The target is Neut_0373, a PKHD-type hydroxylase from Nitrosomonas eutropha. Its site is a mostly helical surface where leucines, alanines and glycines lie among polar and charged residues.

Target sequence: MLLTIDNVLTEEELAAASSLLAESAWVSGLVTAGAQAAKVKNNQQLPEDSPQMAALRGLVLGALNRNALFFTATLPKKIMPPFFNRYSGKTNHYGFHVDNAMRMLPDGVGYVRADVSATLFLSNPQTYDGGELVINDTFGQQSVKLQAGSMVIYPSSSVHQVTPVTHGERIACFMFIQSMVRDPNQRRLLYEMDMALLQLRQNIGETEAVVSLTGTYHNLLRQWAES

The starting design is an 83-residue minibinder: SKFRKELKKFLKYAKKNEKKISKAGRHLLKYLISLVKNEPDEYFDDPLEQEYIISLVEYIINSAGPKVGKKLKKYLKKMLKAM

Predicted starting complex, target first:
Amino acid sequence: MLLTIDNVLTEEELAAASSLLAESAWVSGLVTAGAQAAKVKNNQQLPEDSPQMAALRGLVLGALNRNALFFTATLPKKIMPPFFNRYSGKTNHYGFHVDNAMRMLPDGVGYVRADVSATLFLSNPQTYDGGELVINDTFGQQSVKLQAGSMVIYPSSSVHQVTPVTHGERIACFMFIQSMVRDPNQRRLLYEMDMALLQLRQNIGETEAVVSLTGTYHNLLRQWAES
Amino acid sequence: SKFRKELKKFLKYAKKNEKKISKAGRHLLKYLISLVKNEPDEYFDDPLEQEYIISLVEYIINSAGPKVGKKLKKYLKKMLKAM
Repeated sequence: MLLTIDNVLTEEELAAASSLLAESAWVSGLVTAGAQAAKVKNNQQLPEDSPQMAALRGLVLGALNRNALFFTATLPKKIMPPFFNRYSGKTNHYGFHVDNAMRMLPDGVGYVRADVSATLFLSNPQTYDGGELVINDTFGQQSVKLQAGSMVIYPSSSVHQVTPVTHGERIACFMFIQSMVRDPNQRRLLYEMDMALLQLRQNIGETEAVVSLTGTYHNLLRQWAES
Repeated sequence: SKFRKELKKFLKYAKKNEKKISKAGRHLLKYLISLVKNEPDEYFDDPLEQEYIISLVEYIINSAGPKVGKKLKKYLKKMLKAM
């Protein structure tokens, strides 16, 4: 399931994140690349020991903690601490790849299964050329280039690329989510049911049928979720 | 919320001395002031939100001049006790 989530960051959060990133030093993105990705990855990344990292992660994770659409779409069990990348100049692309299925936590203790990948755009699309996130799905290729502060989520099993940035600078936050619901079809069904229930509540209120379907939603979630 | 009360004290002192704080620190300060103004009291008792706020507070402290940073650390200690 490919889903865009608008306005994940407020203007104030985005201004704070941008100011932190402007003070940041960048290193080769190869520091987080697996063997396959290393052959096609040519970008920069914020180092784990960056003085800005904890504040940037606090802003992003705080915003996601308040986002109901992110929650219902991903059903997060664990979120890999977010990474920050930059595409510009000679380090301007990331060729087609698939994300590693298991990601080691930054502290070296434990793993996160990558069920859902997310990209939070931090540069406005009018300030750079190229830099589209191209995702292969069942029905063809999807090209994504969102406003700063907006996010796209997609299956971590998807082959994707970032096209060359030919002018300006593309900064984004990327992360991996281990879902409570491993099966992508079950996760999609829960998302679609929750969105339909939200629309029903808005249109006809908490009728007996809406209450019953809400109960069914929660019972399916209890049955399929791993906590 | 005891955490919110201590955060307000931190922000008041930091705002008074903002010229001694970095540009990014001042953006975080502005954001936190807005957060305290706009969010309900129970928001500041959520352990995850407290953790995220502390990460921002620590950056402000580390970006401040040594004299201001030292005083801001005293407010941080009170915030940590209120968690």

All structures and binding outcomes here come from computation, not experiment. Each trial mutates the parent, meaning the best design so far. Residues belong to the binder unless marked as the target's.

Q: L28, in helix 2, rests on target L20 and L59. In helix 4, Y52 covers target G58, L61 and G62, while Y59 touches target L20, P51, Q52 and A55 and hydrogen-bonds to target E23. Suppose L28V, Y52I and Y59N were present. Would this be a poorer binder?

A: Yes, a far poorer one by prediction, with no reliable bound arrangement. Shrinking these side chains probably strips away nonpolar packing, though no single mutation can be blamed.

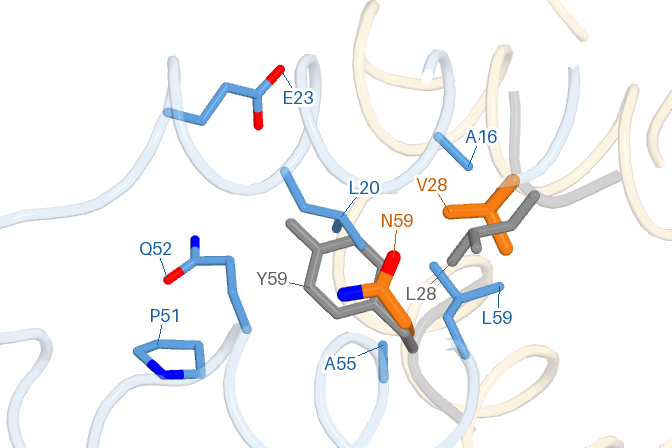
Y59N and L28V near target L20, E23 and L59, with old side chains gray, new ones orange and target residues blue. Only one of the repeated predictions is pictured each time, with dashes for its possible hydrogen bonds; the text follows the consensus of the predictions, so the two can differ.

Q: Loop residue S22 grazes target E23. In helix 2, K23 grazes target S19 and E23, and H27 touches target A15 and A16 and hydrogen-bonds to target S19. I need a binder at least as good as the parent. Does the S22K, K23S, H27T variant clear that bar?

A: Yes, it is predicted to surpass it slightly, and becomes the parent. T27 keeps target A16 and the bond to target S19, S23 brushes target E23, and K22 has no lasting contact. Y59 gains a hydrogen bond to target Q52, while the A24 backbone loses its bond to target S19. This trade does not clearly explain the gain.

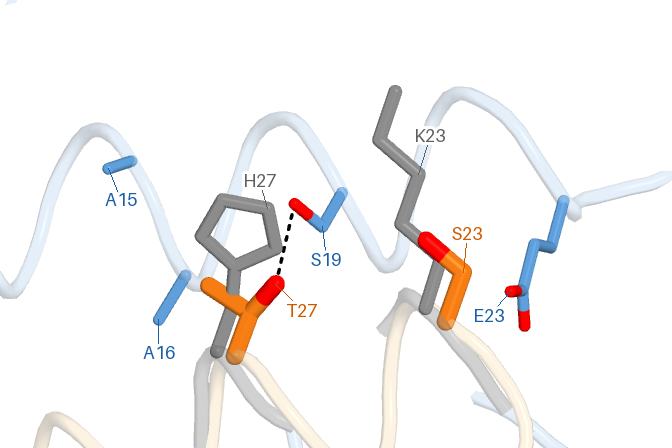
H27T and K23S beside target A15, A16, S19 and E23.

Q: Y59 now hydrogen-bonds to target E23 and Q52 and lies against target L20, P51 and A55. What's Y59Q likely to do to binding?

A: Likely diminish it greatly, and no dependable complex is predicted. Glutamine can form hydrogen bonds, but presumably cannot replace the ring's broad surface.

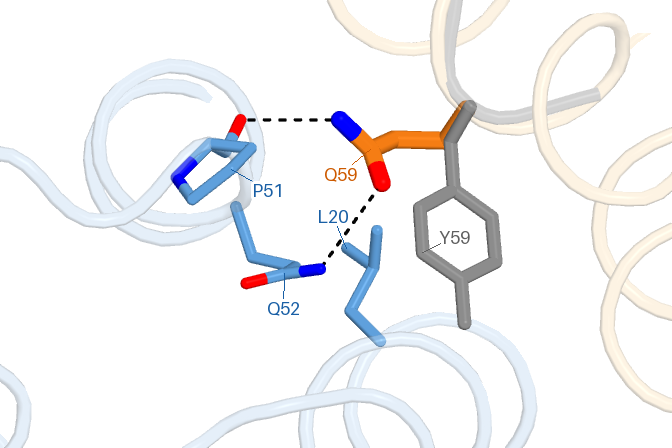
Y59Q near target L20, P51 and Q52, with the old binder laid onto the new pose.

Q: Suppose the same tyrosine, with the same contacts, underwent Y59F. Would this be a poorer binder?

A: Yes, predicted binding is far poorer, and the binder's placement is uncertain. Phenylalanine lacks only the hydroxyl, suggesting that this parent depends on the tyrosine's hydrogen bonding.

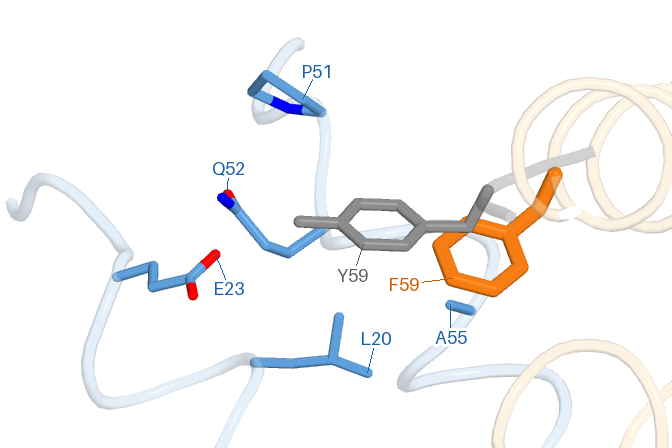
Y59F among target L20, E23, P51, Q52 and A55.

Q: T27 contacts target A16 and S19, Y52 covers target G58, L61 and G62, and K71 in helix 5 has no regular target partner. Does a variant with T27A, Y52N and K71R at least match the parent?

A: No, it is predicted to fall short. N52 reaches only target G58, A27 skims target A16 and S19, and R71 stays uninvolved. Glycines leave a flat patch of helix that suits a ring, so losing Y52 is a plausible cause, though not an isolated one.

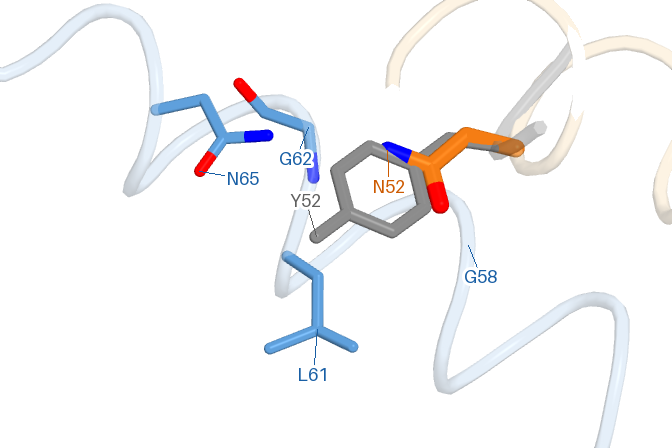
Y52N opposite target G58, L61, G62 and N65.

Q: K8, in helix 1, makes no persistent contact with the target. What's K8E likely to do to binding?

A: Likely nothing: the prediction is about level, and the parent stays. E8 is also off the interface, which may be why the charge reversal is tolerated.

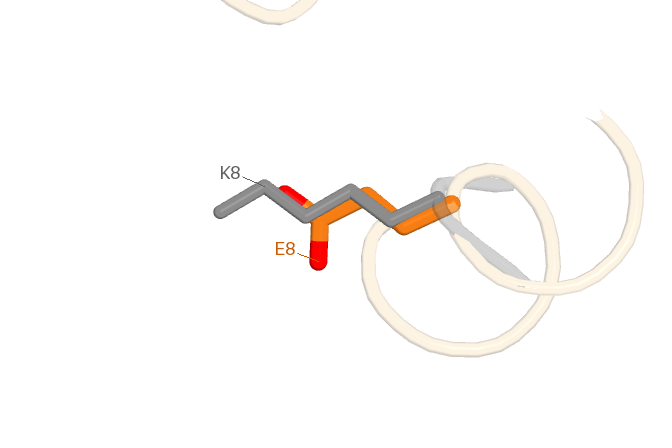
K8E, with no target residue near enough to draw.

Q: T27 touches target A16 and hydrogen-bonds to target S19. Y31, also in helix 2, touches target E12 and L59 and hydrogen-bonds to target E13. S55, in helix 4, meets target A54. Suppose T27A, Y31F and S55P were present. Would binding be poorer?

A: No, it is predicted to be better, and this becomes the parent. A27 rests on target A16, F31 on target E13 and L59, and P55 on target A54. The old side chains' hydrogen bonds go, but L28 now reaches target A16, L35 target R66, and Y52 target N65. A closer overall fit may explain the gain, even though proline often strains a helix. Credit belongs to the combination.

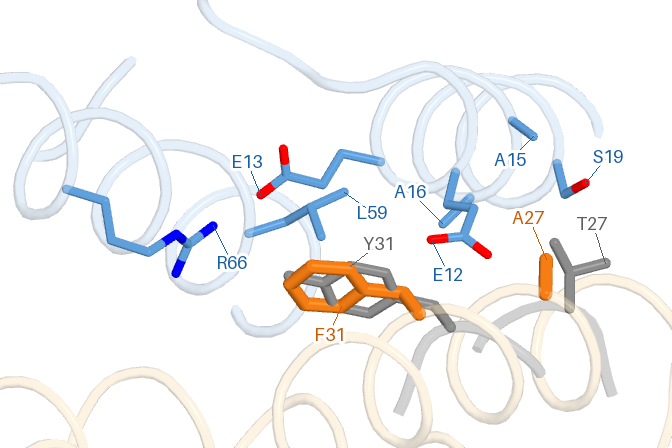
Y31F and T27A near target E13, A16, S19 and L59.

Q: F31 lies against target E13 and L59. I need to equal the parent or beat it. Does F31N clear that bar?

A: No, it falls far short in the prediction, with no convincing docked structure. A small polar amide is probably a poor cover for leucine and the carbon stem of glutamate.

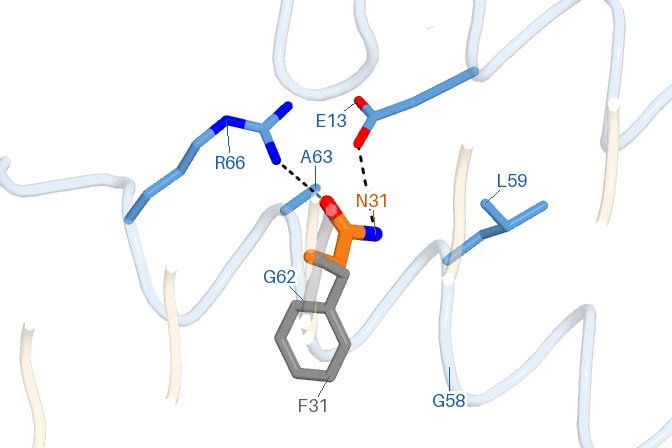
F31N near target E13, L59, G62 and R66, with the old binder laid onto the new pose.

Q: In the current parent, Y59 touches target L20, Q52 and A55 and hydrogen-bonds to target E23 and Q52. What's Y59F likely to do here?

A: Likely nothing much, by prediction, so the parent stays. F59 keeps the packing without the hydrogen bonds. The same mutation is very costly in the earlier parent, so T27A, Y31F and S55P together seem to make the hydroxyl dispensable.

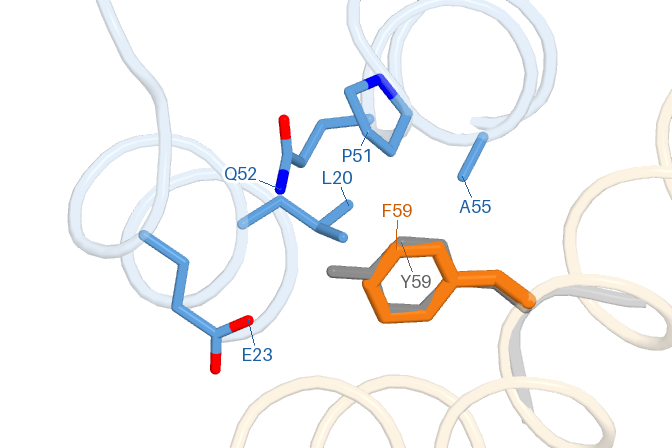
Y59F beside target L20, E23, Q52 and A55.

Q: Along helix 4, L48 grazes target N65, P55 meets target A54, and L56 sits on target A55 and L59. Suppose L48D, P55L and L56Q were present. Would this be a poorer binder?

A: Yes, a poorer one is predicted. D48 has no stable contact, L55 keeps target A54, and Q56 retains only target L59. F31 slips off that leucine, and S34 loses its hydrogen bond to target E12. Placing polar glutamine on a nonpolar patch may be responsible, but the other mutations could contribute.

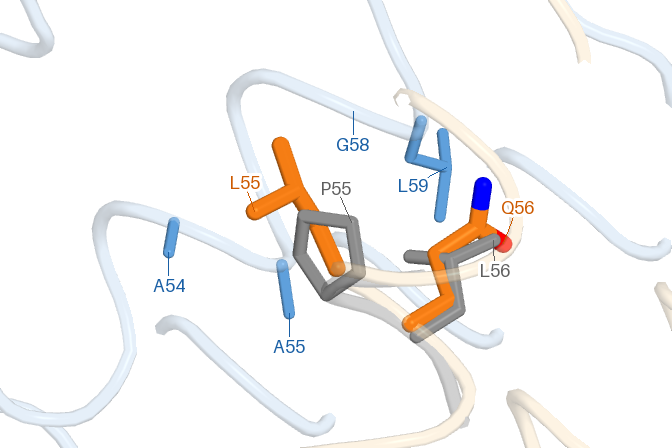
L56Q and P55L against target A54, A55, G58 and L59.

Q: L48 only brushes target N65. Does L48S alone give a binder at least as good as the parent?

A: Yes, it is predicted to match it, though it is not carried forward. S48 brushes the same residue, suggesting that this edge position contributes little.

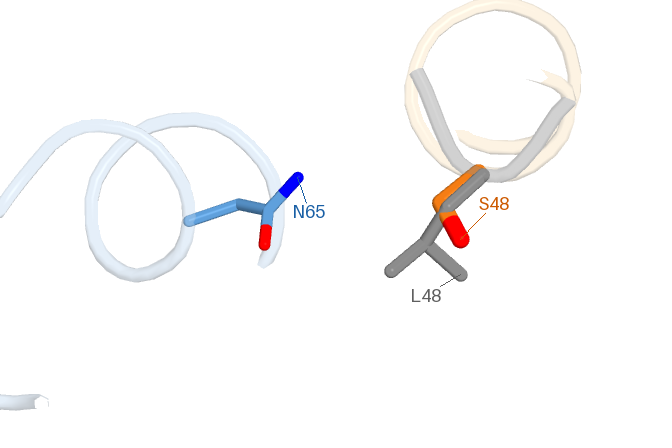
L48S next to target N65.

Q: E49, in helix 4, leans on target N65 and hydrogen-bonds to it. What's E49N likely to do to binding?

A: Likely enhance it, the prediction says, and this becomes the parent. N49 keeps the hydrogen bond, while L28 gains contact with target L59 and F31 with target E12. The shorter, neutral side chain may let the helices settle more snugly.

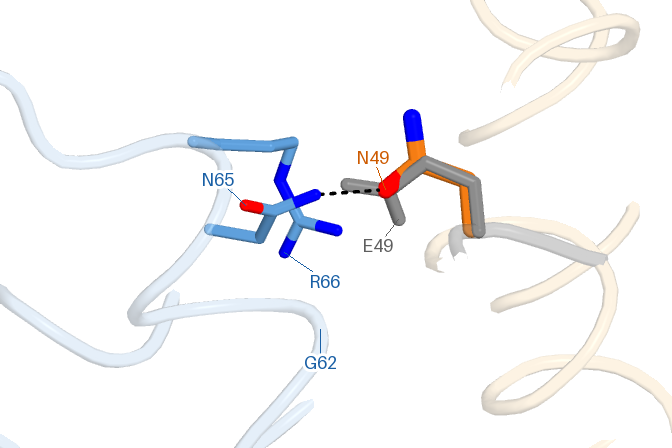
E49N near target G62, N65 and R66.

Q: F31 touches target E12, E13 and L59. L35 in helix 2 and Y43 in helix 3 lean on target R66, with Y43 also hydrogen-bonding to it. Suppose F31Y, L35F and Y43F were present. Would binding be poorer?

A: No, it is modelled as about equal, and the parent stays. Y31 adds hydrogen bonds to target E13 and R66, while F35 and F43 touch that arginine without bonding to it. Gains and losses may cancel, or each may be small.

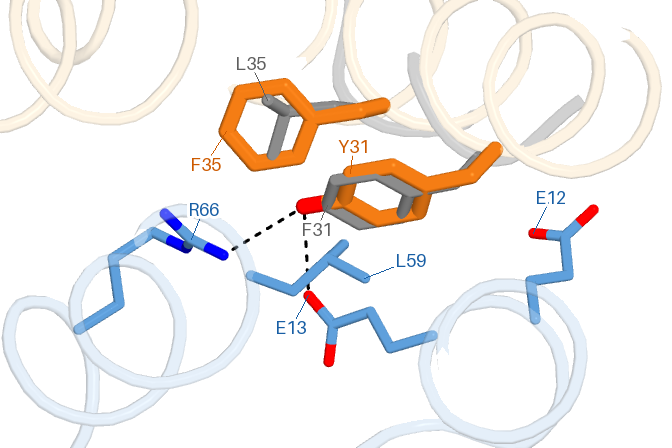
F31Y and L35F beside target E12, E13, L59 and R66.

Q: L35 touches target R66, N49 hydrogen-bonds to target N65, and P55 meets target A54. With the parent as the bar, does the L35Y, N49S, P55L variant clear it?

A: No, its predicted binding falls short. The new residues keep those partners, and L55 adds target G58. However, L28 loses target L59, and hydrogen bonds from Y43 to target R66 and Y59 to target Q52 disappear. Both variants containing P55L fare worse, hinting that its bulk shifts the fit, but it is not tested alone.

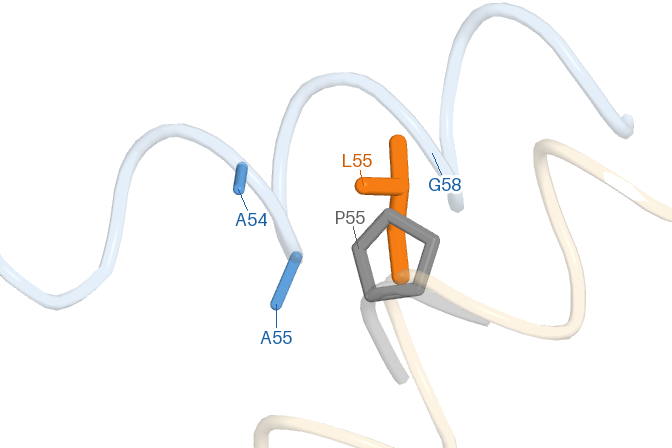
P55L opposite target A54, A55 and G58.

Q: With N49 in place, Y59 still touches target L20, Q52 and A55 and hydrogen-bonds to target E23 and Q52. What's Y59F likely to do now?

A: Likely nothing: predicted binding is about the same, and the parent keeps its tyrosine. F59 holds the same packing partners, so the ring again appears sufficient.

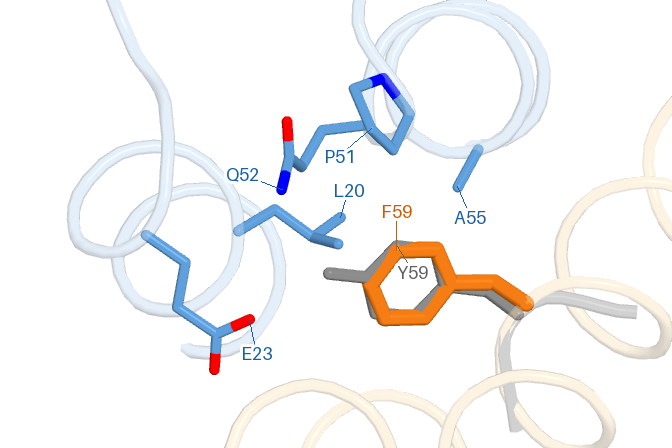
Y59F with target L20, E23, P51, Q52 and A55.

The best design is the E49N variant, predicted to bind far better than the start. Relative to the start, it carries S22K, K23S, H27A, Y31F, E49N and S55P.

Final sequence: SKFRKELKKFLKYAKKNEKKIKSAGRALLKFLISLVKNEPDEYFDDPLNQEYIIPLVEYIINSAGPKVGKKLKKYLKKMLKAM

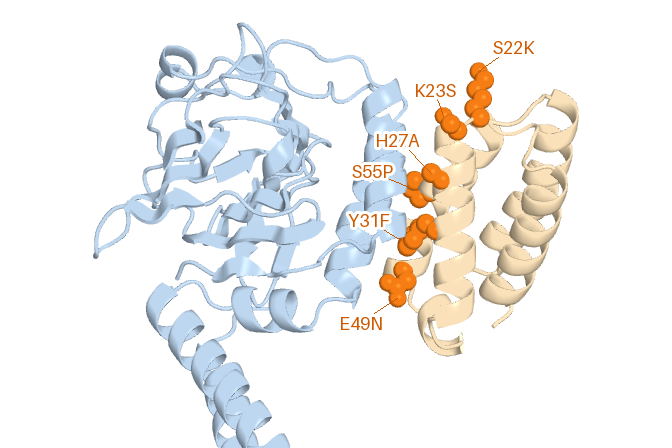
The whole final complex, with the target pale blue, the binder pale orange and side chains that differ from the start as orange spheres.

Against this target, the predictions favor a largely nonpolar face on binder helices 2 and 4. It has aromatic rings at position 31 against target E13 and L59, at 52 over target G58 and G62, and at 59 against target L20, Q52 and A55. Tyrosine is the safer ring at 59, since phenylalanine suffices only in the later parents. L28 and L56 cover target L59, though the evidence for them and for Y52 comes from combined mutations.

Around that core, the predictions favor compact A27 and P55 in combination with F31, and asparagine over glutamate at 49, facing target N65. Positions 8 and 48 tolerate the changes tried. They disfavor replacing the rings with smaller polar side chains and, less certainly, a polar residue at 56 or leucine at 55.